# Mutating a minibinder against a GNAT family acetyltransferase

The target is a GNAT family acetyltransferase from Alphaproteobacteria. The site combines an exposed N-terminal strand, nearby acidic residues and a tryptophan-bearing helix.

Target sequence: MSPDTDIIAATVDDASAVVSLWKACGLVVDYNPPMADFLRAVEQPSSTVLLAYEGDELVGSVMVGDDGHRAWIYYLATDPAHQRSGIGQRLVAAAEAWAAARGARKIQLMIRPSNHPVKDFYLATGYSETPRLVMAKWLDKEMTNQQIKDRN

Starting 64-residue minibinder: NEEREELFRQVEEQIEKVFPGSPQAETILEVATLAFEAASEEQQERILRRLLKRLEAHLARQQQ

Computed backbone of the complex, before any changes:
């Protein structure tokens, strides 16, 4: 475990490096544009992306935001070459600190039910399941058409 | 320490040049301050030097 991990806030200059990290971690899907997601999170006052560095190497990132009611985590990424080094825990702790400093009383994330490794990770960091049905609707007509096609 | 305080002042000055009026400016300082709560003075100085180097690199690209 290295105490040399530095956590800082991203700026728009980090877009390419962070999107590349997200791709390497399997976090990019066709219907979520990662560059737009990154830029919106960094440029709005209610959200940010936190970066973990070891030396000059970007080894992890997490997106955190506050929607006025709850804080939320998205895009938690740790460089596959640095797994089990505690980087994920440090990023989550930094996201929690950021959210708490801004007045959030609860921080949440969504996990597919089948993603047991991610569930176990958050349980170990003190999170609890809070079962909810998440209802969603695409507001983008292109994505709505894609969803109808995939059902058929 | 005096060097850390000077680095912090330099970061603050450069942030306003690079991201004037941007939420990024405020967030950079907030996150650094939060990281300092558990950080040694050596780590605090390292973070500040990293931030300063990144801000200087941004300004250099603007001159192109």

All structures and binding outcomes here were predicted computationally rather than measured. Every mutation was in the binder, and each variant was compared with its parent, the best design up to then.

## Phe19 to Thr, Gln24 to Phe

This variant was expected to be a far weaker binder. Both original residues lay against target Thr11, and Gln24 hydrogen-bonded to the target's Val12 backbone. A phenyl ring cannot make that bond, possibly one reason no reliable complex emerged.

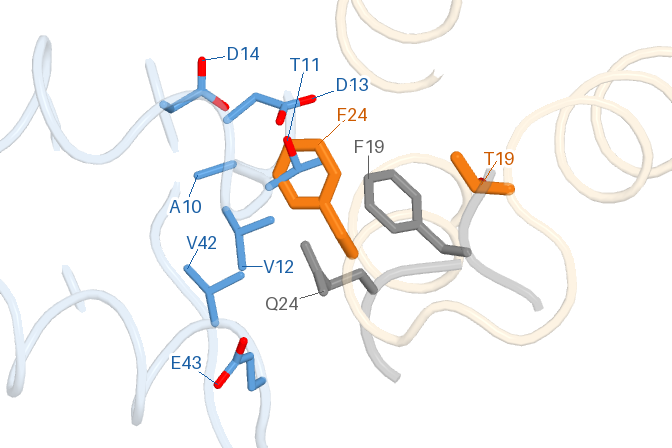
Gln24 to Phe and Phe19 to Thr on the parent's pose, with old side chains gray, new ones orange and target residues, including Thr11 and Val12, blue. Dashes in these pictures mark polar contacts in a single prediction; the discussion ignores those that don't recur across predictions.

## Glu30 to Met, Leu34 to Asp, Gln43 to Glu

A much weaker binder was expected, with no dependable placement. Glu30 had paired with target Arg102, Leu34 had covered target Trp98 and Ala101, and Gln43 had hydrogen-bonded to target Thr5 and Asp6. The new carboxylates probably suited neither the hydrophobic patch nor the acidic one.

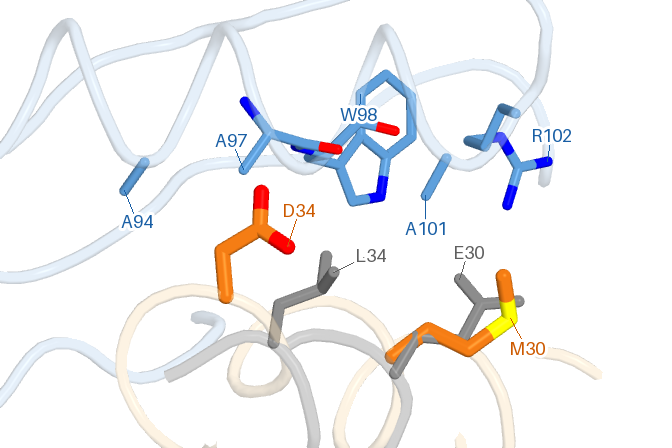
Leu34 to Asp and Glu30 to Met on the parent's pose, near target Trp98 and Arg102.

## Arg46 to Pro, Arg50 to Met

The prediction was for a far weaker binder. Both helix 3 arginines had formed salt bridges with target Asp6. The variant's position was uncertain, but losing those charges and putting proline in a helix were both plausible costs.

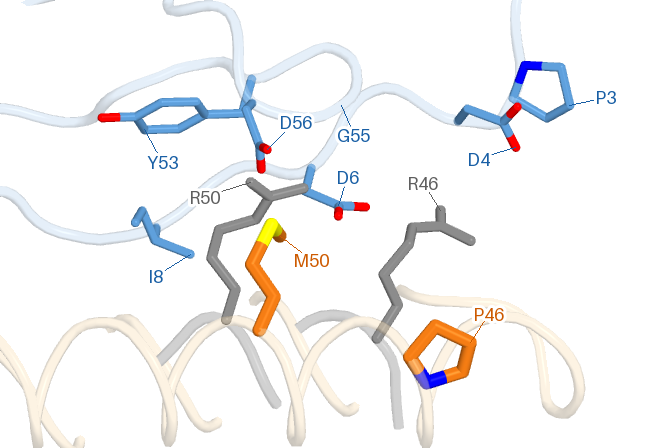
Arg46 to Pro and Arg50 to Met on the parent's pose, near target Asp4, Asp6 and Tyr53.

## Gln43 to His, Lys53 to His, Arg54 to Met

These mutations were expected to give a much weaker binder, and its docking was unresolved. Lys53 had only grazed the target, whereas Arg54 had paired with target Asp14 and hydrogen-bonded to Tyr53. Methionine could replace neither interaction, and Gln43's hydrogen bonds may also have been missed.

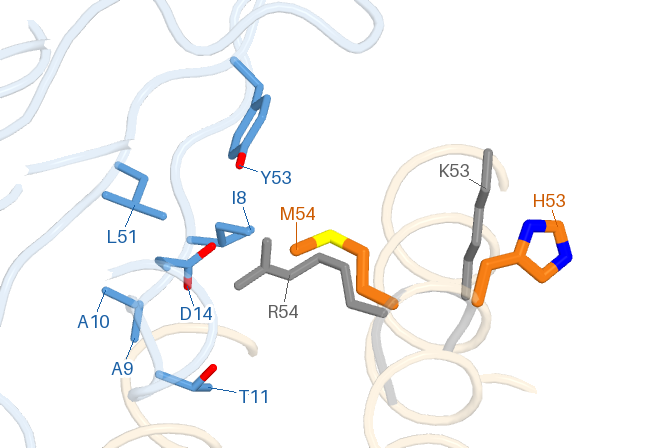
Arg54 to Met and Lys53 to His on the parent's pose, near target Asp14 and Tyr53.

## Phe19 to Met, Leu34 to Met

This pair was expected to make a far weaker binder. Phe19, in a loop, had rested on target Thr11, and Leu34 on target Trp98 and Ala101. Flexible methionines may have fitted less snugly, though there was no trustworthy complex to inspect.

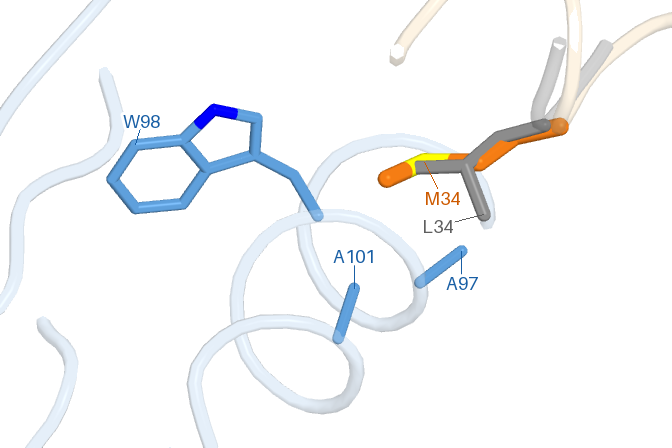
Leu34 to Met beside target Ala97, Trp98 and Ala101.

## Arg46 to Phe, Ile47 to Ser

A far weaker binder was predicted, without a settled orientation. Arg46 had bridged target Asp4 and Asp6, and Ile47 had leaned on the latter. Phenylalanine probably left the acids without a partner, while serine offered less packing surface.

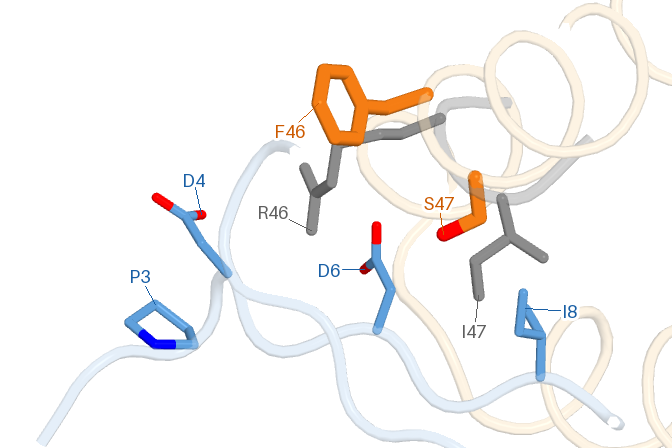
Arg46 to Phe and Ile47 to Ser on the parent's pose, near target Asp4 and Asp6.

## Thr27 to Gln, Glu30 to Leu

This variant was expected to be a stronger binder and became the parent. The longer Gln27 kept threonine's contact with target Thr48, reached target Trp98, and hydrogen-bonded to that residue and the target's Pro45 backbone. Leu30 traded the salt bridge with target Arg102 for packing against the same tryptophan. Binder Val31 and Leu34 also picked up target Ile7 and Ala97, respectively. Fuller engagement of the indole ring probably helped, though neither mutation was tested alone.

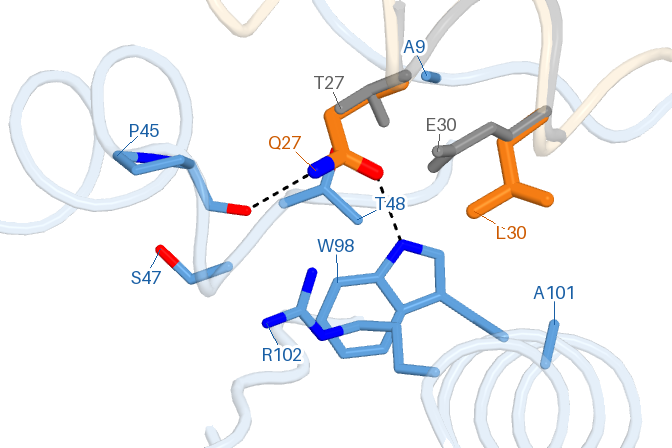
Thr27 to Gln and Glu30 to Leu beside target Pro45, Thr48, Trp98 and Arg102.

## Glu6 to Arg, Leu34 to Ile

An about equally strong binder was expected, so the parent stayed. Binder position 6 made no lasting target contact with either charge. Ile34 retained target Ala97 and Trp98 but lost Ala101, suggesting that the patch tolerated another branched hydrophobe.

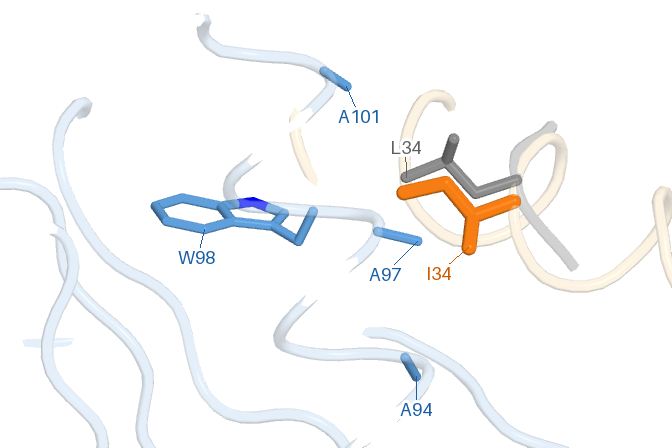
Leu34 to Ile beside target Ala97, Trp98 and Ala101.

## Gln24 to Val, Arg54 to Gly

The result was expected to be a much weaker binder and could not be placed reliably. Valine lacked Gln24's means of hydrogen-bonding to target Val12. Glycine removed the side chain that had met target Ile8 and Asp14, and may have loosened helix 3.

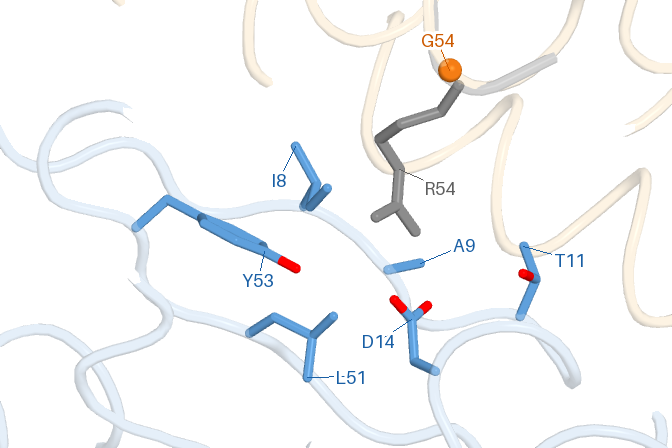
Arg54 to Gly on the parent's pose, near target Ile8 and Asp14.

## Arg50 to Val, Arg54 to Lys

Here the expectation was a far weaker binder, with no convincing complex. Arg50 had spanned target Asp6, Ile8, Tyr53 and the Gly55 backbone, probably too much for a short, neutral valine. Lys54 kept its charge, but whether it could replace arginine remained untested in isolation.

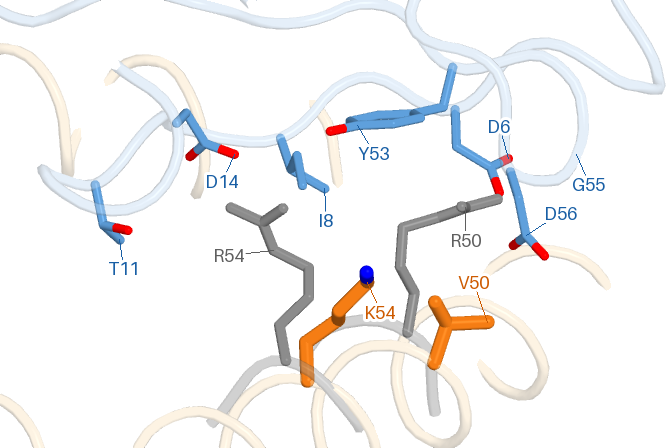
Arg50 to Val and Arg54 to Lys on the parent's pose, near target Asp6, Ile8 and Asp14.

## Ala35 to Met, Phe36 to Met, Ala38 to Leu

Together these were expected to make a stronger binder, and all were carried forward. Met35 settled against target Ile7, which alanine had only brushed. Leu38 just reached target Ala97, and position 36 remained without steady contact. The added hydrophobic packing may have outweighed losses elsewhere, including Val31's contact with target Ile7 and Gln43's hydrogen bond to target Asp6, but no single mutation could be credited.

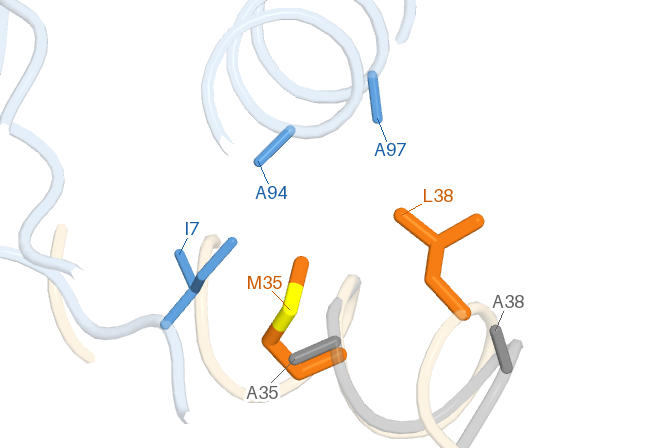
Ala35 to Met and Ala38 to Leu beside target Ile7, Ala94 and Ala97.

## Leu30 to Phe, His58 to Phe

This variant was expected to be a weaker binder. Phe30 extended beyond target Trp98 to Ala101 and Arg102, while Phe58 added target Val12 but lost histidine's hydrogen bond to Asp13. Binder Gln43 also lost its bond to target Thr5. Broader packing apparently did not repay the polar losses.

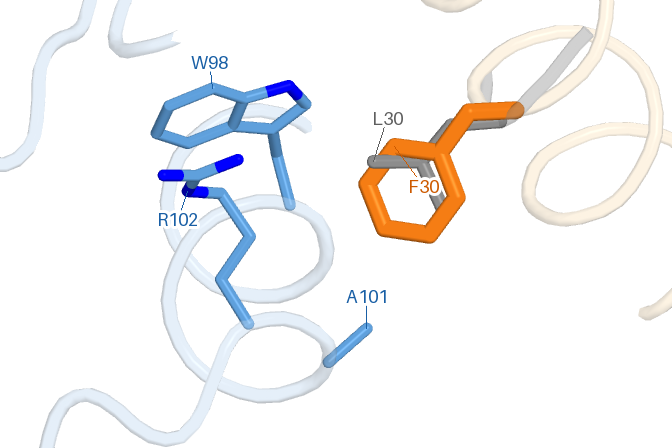
Leu30 to Phe beside target Trp98, Ala101 and Arg102.

## Gln43 to Gly, Gln44 to Ile, His58 to Ala

A much weaker binder was expected, its placement unclear. Gln44 had no steady contact, but Gln43 had hydrogen-bonded to the target backbone at Pro3 and Thr5, and His58 to target Asp13. Removing those side chains may have released both ends of helix 3.

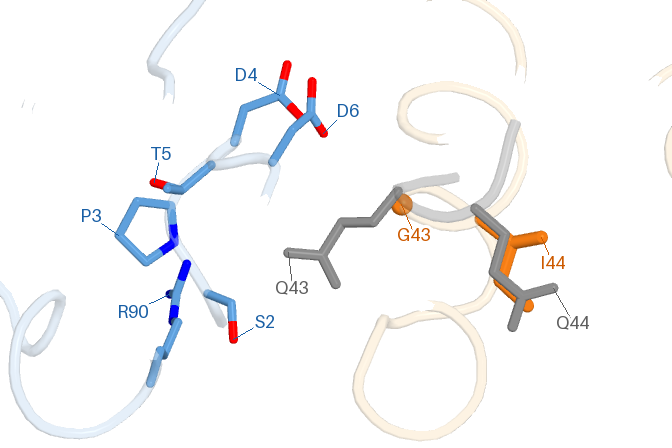
Gln43 to Gly and Gln44 to Ile near target Pro3, Thr5 and Asp6.

## Ile15 to Ala, Leu34 to Ile

The pair was expected to yield a stronger binder, which became the parent. Position 15, in helix 1, had no steady target contact before or after, and Ile34 met target Ala97 and Trp98 just as leucine had, so the contacts did not explain the gain. The earlier neutral result with Ile34 hinted at a role for Ala15, but the parent and accompanying mutation differed.

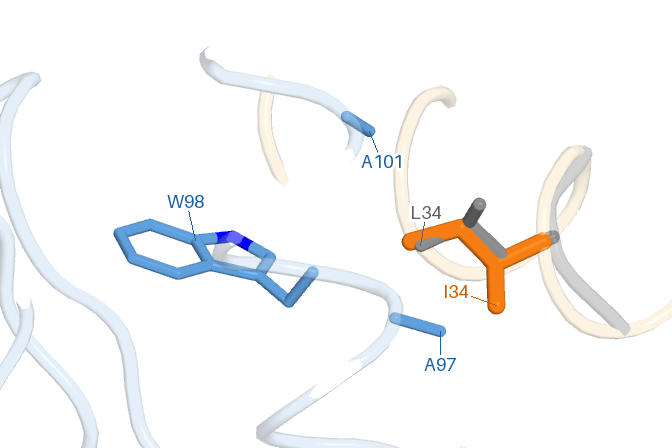
Leu34 to Ile facing target Ala97, Trp98 and Ala101.

## Pro23 to Tyr, Met35 to Ser, Arg46 to His

The prediction was for a weaker binder. Tyr23 kept target Gln44 and Pro45 but lost Glu43. Ser35 exchanged packing on target Ile7 for a bond to its backbone, and His46 replaced the salt bridge to target Asp6 with a hydrogen bond. Reduced packing and charge pairing could both have contributed.

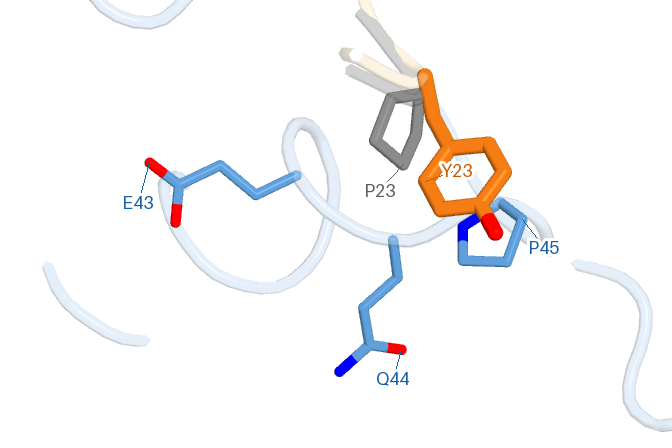
Pro23 to Tyr beside target Glu43, Gln44 and Pro45.

## Gln27 to Met, Val31 to Trp, Ile47 to Arg

This combination was expected to be a far weaker binder and found no reliable fit. Methionine lacked the amide that had bonded to target Pro45 and Trp98. Tryptophan probably crowded valine's place against target Ile8, Ala9 and Leu50, and any attraction of Arg47 to target Asp6 seemed insufficient.

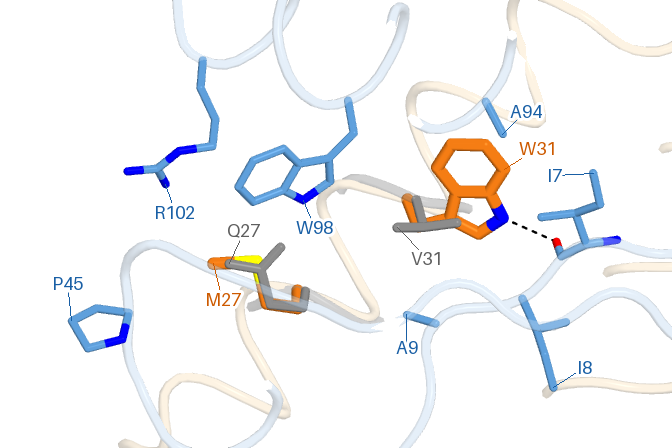
Gln27 to Met and Val31 to Trp near target Ile8, Ala9, Pro45 and Trp98.

## Val31 to Ala, Gln43 to His, Arg61 to Leu

A much weaker binder was expected. Ala31 kept target Ala9 but lost Ile8 and Leu50, suggesting it was too small. His43 touched target Pro3 instead of bonding to Thr5, and Leu61 gave up the salt bridge to target Asp13. New polar contacts from binder Gln27, Arg50 and Arg54 apparently could not compensate.

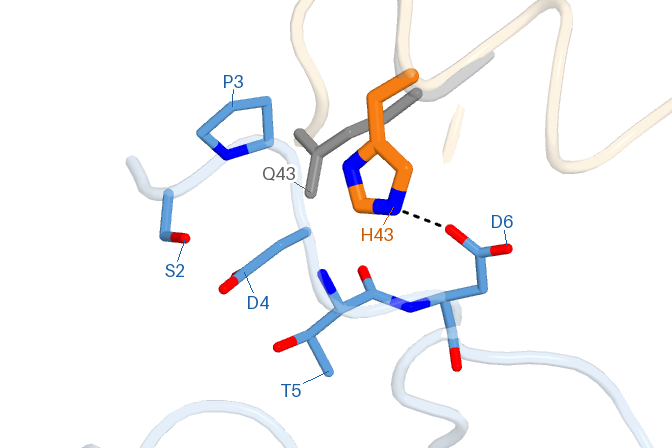
Gln43 to His beside target Pro3 and Thr5.

## Pro23 to Leu, Gln43 to Ser, Arg54 to Tyr

This variant was expected to be a far weaker binder, with uncertain docking. Leucine may have disturbed proline's fit against target Glu43, Gln44 and Pro45, and serine may have fallen short of target Thr5. Tyrosine could not preserve the salt bridge to target Asp14.

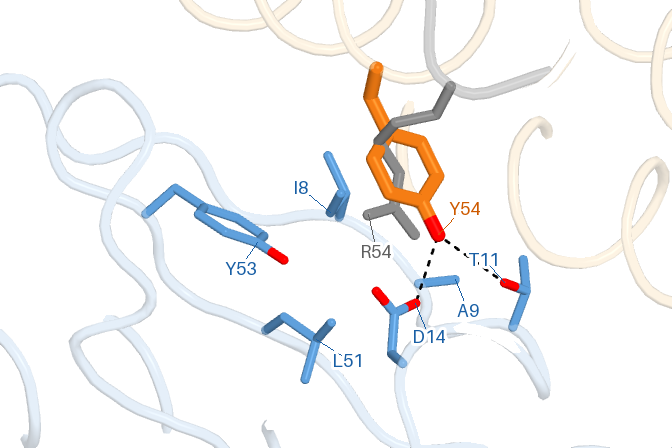
Arg54 to Tyr near target Ile8, Asp14 and Tyr53.

## The final design and what the target wants

The best design came from the Ile15 to Ala, Leu34 to Ile variant, which also inherited Gln27, Leu30, Met35, Met36 and Leu38. It had a confidently modelled interface and was expected to be a far stronger binder than the start.

Final sequence: NEEREELFRQVEEQAEKVFPGSPQAEQILLVATIMMELASEEQQERILRRLLKRLEAHLARQQQ

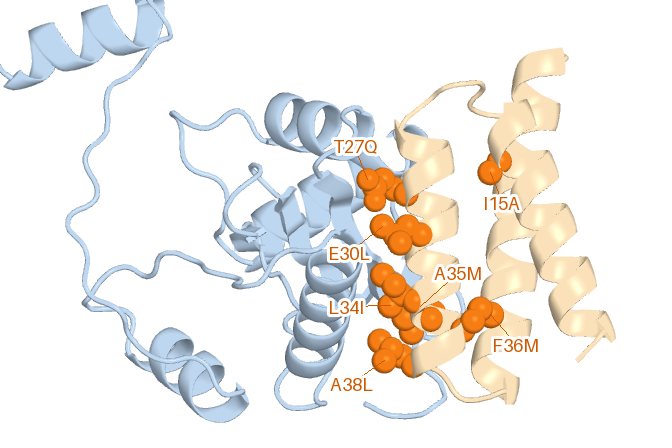
The final complex, with the target pale blue, the binder pale orange and side chains that differ from the start as orange spheres.

On binder helix 2, the predictions favored moderately sized hydrophobes: Val31 against target Ile8, Ala9 and Leu50, Leu30 and Ile34 around target Trp98, and Met35 on target Ile7. Beside them, glutamines at 24 and 27 supplied hydrogen bonds to the target backbone.

On helix 3, they favored arginines facing the target's acids: 46 and 50 at Asp6, 54 at Asp14, and 61 at Asp13. Binder Gln43 and His58 added hydrogen bonds.

Because mutations came in groups, these preferences remained inferences. The predictions argued against removing those arginines, trading hydrogen bonds for bulk, greatly resizing position 31, putting a charge at 34, or placing proline or glycine in helix 3.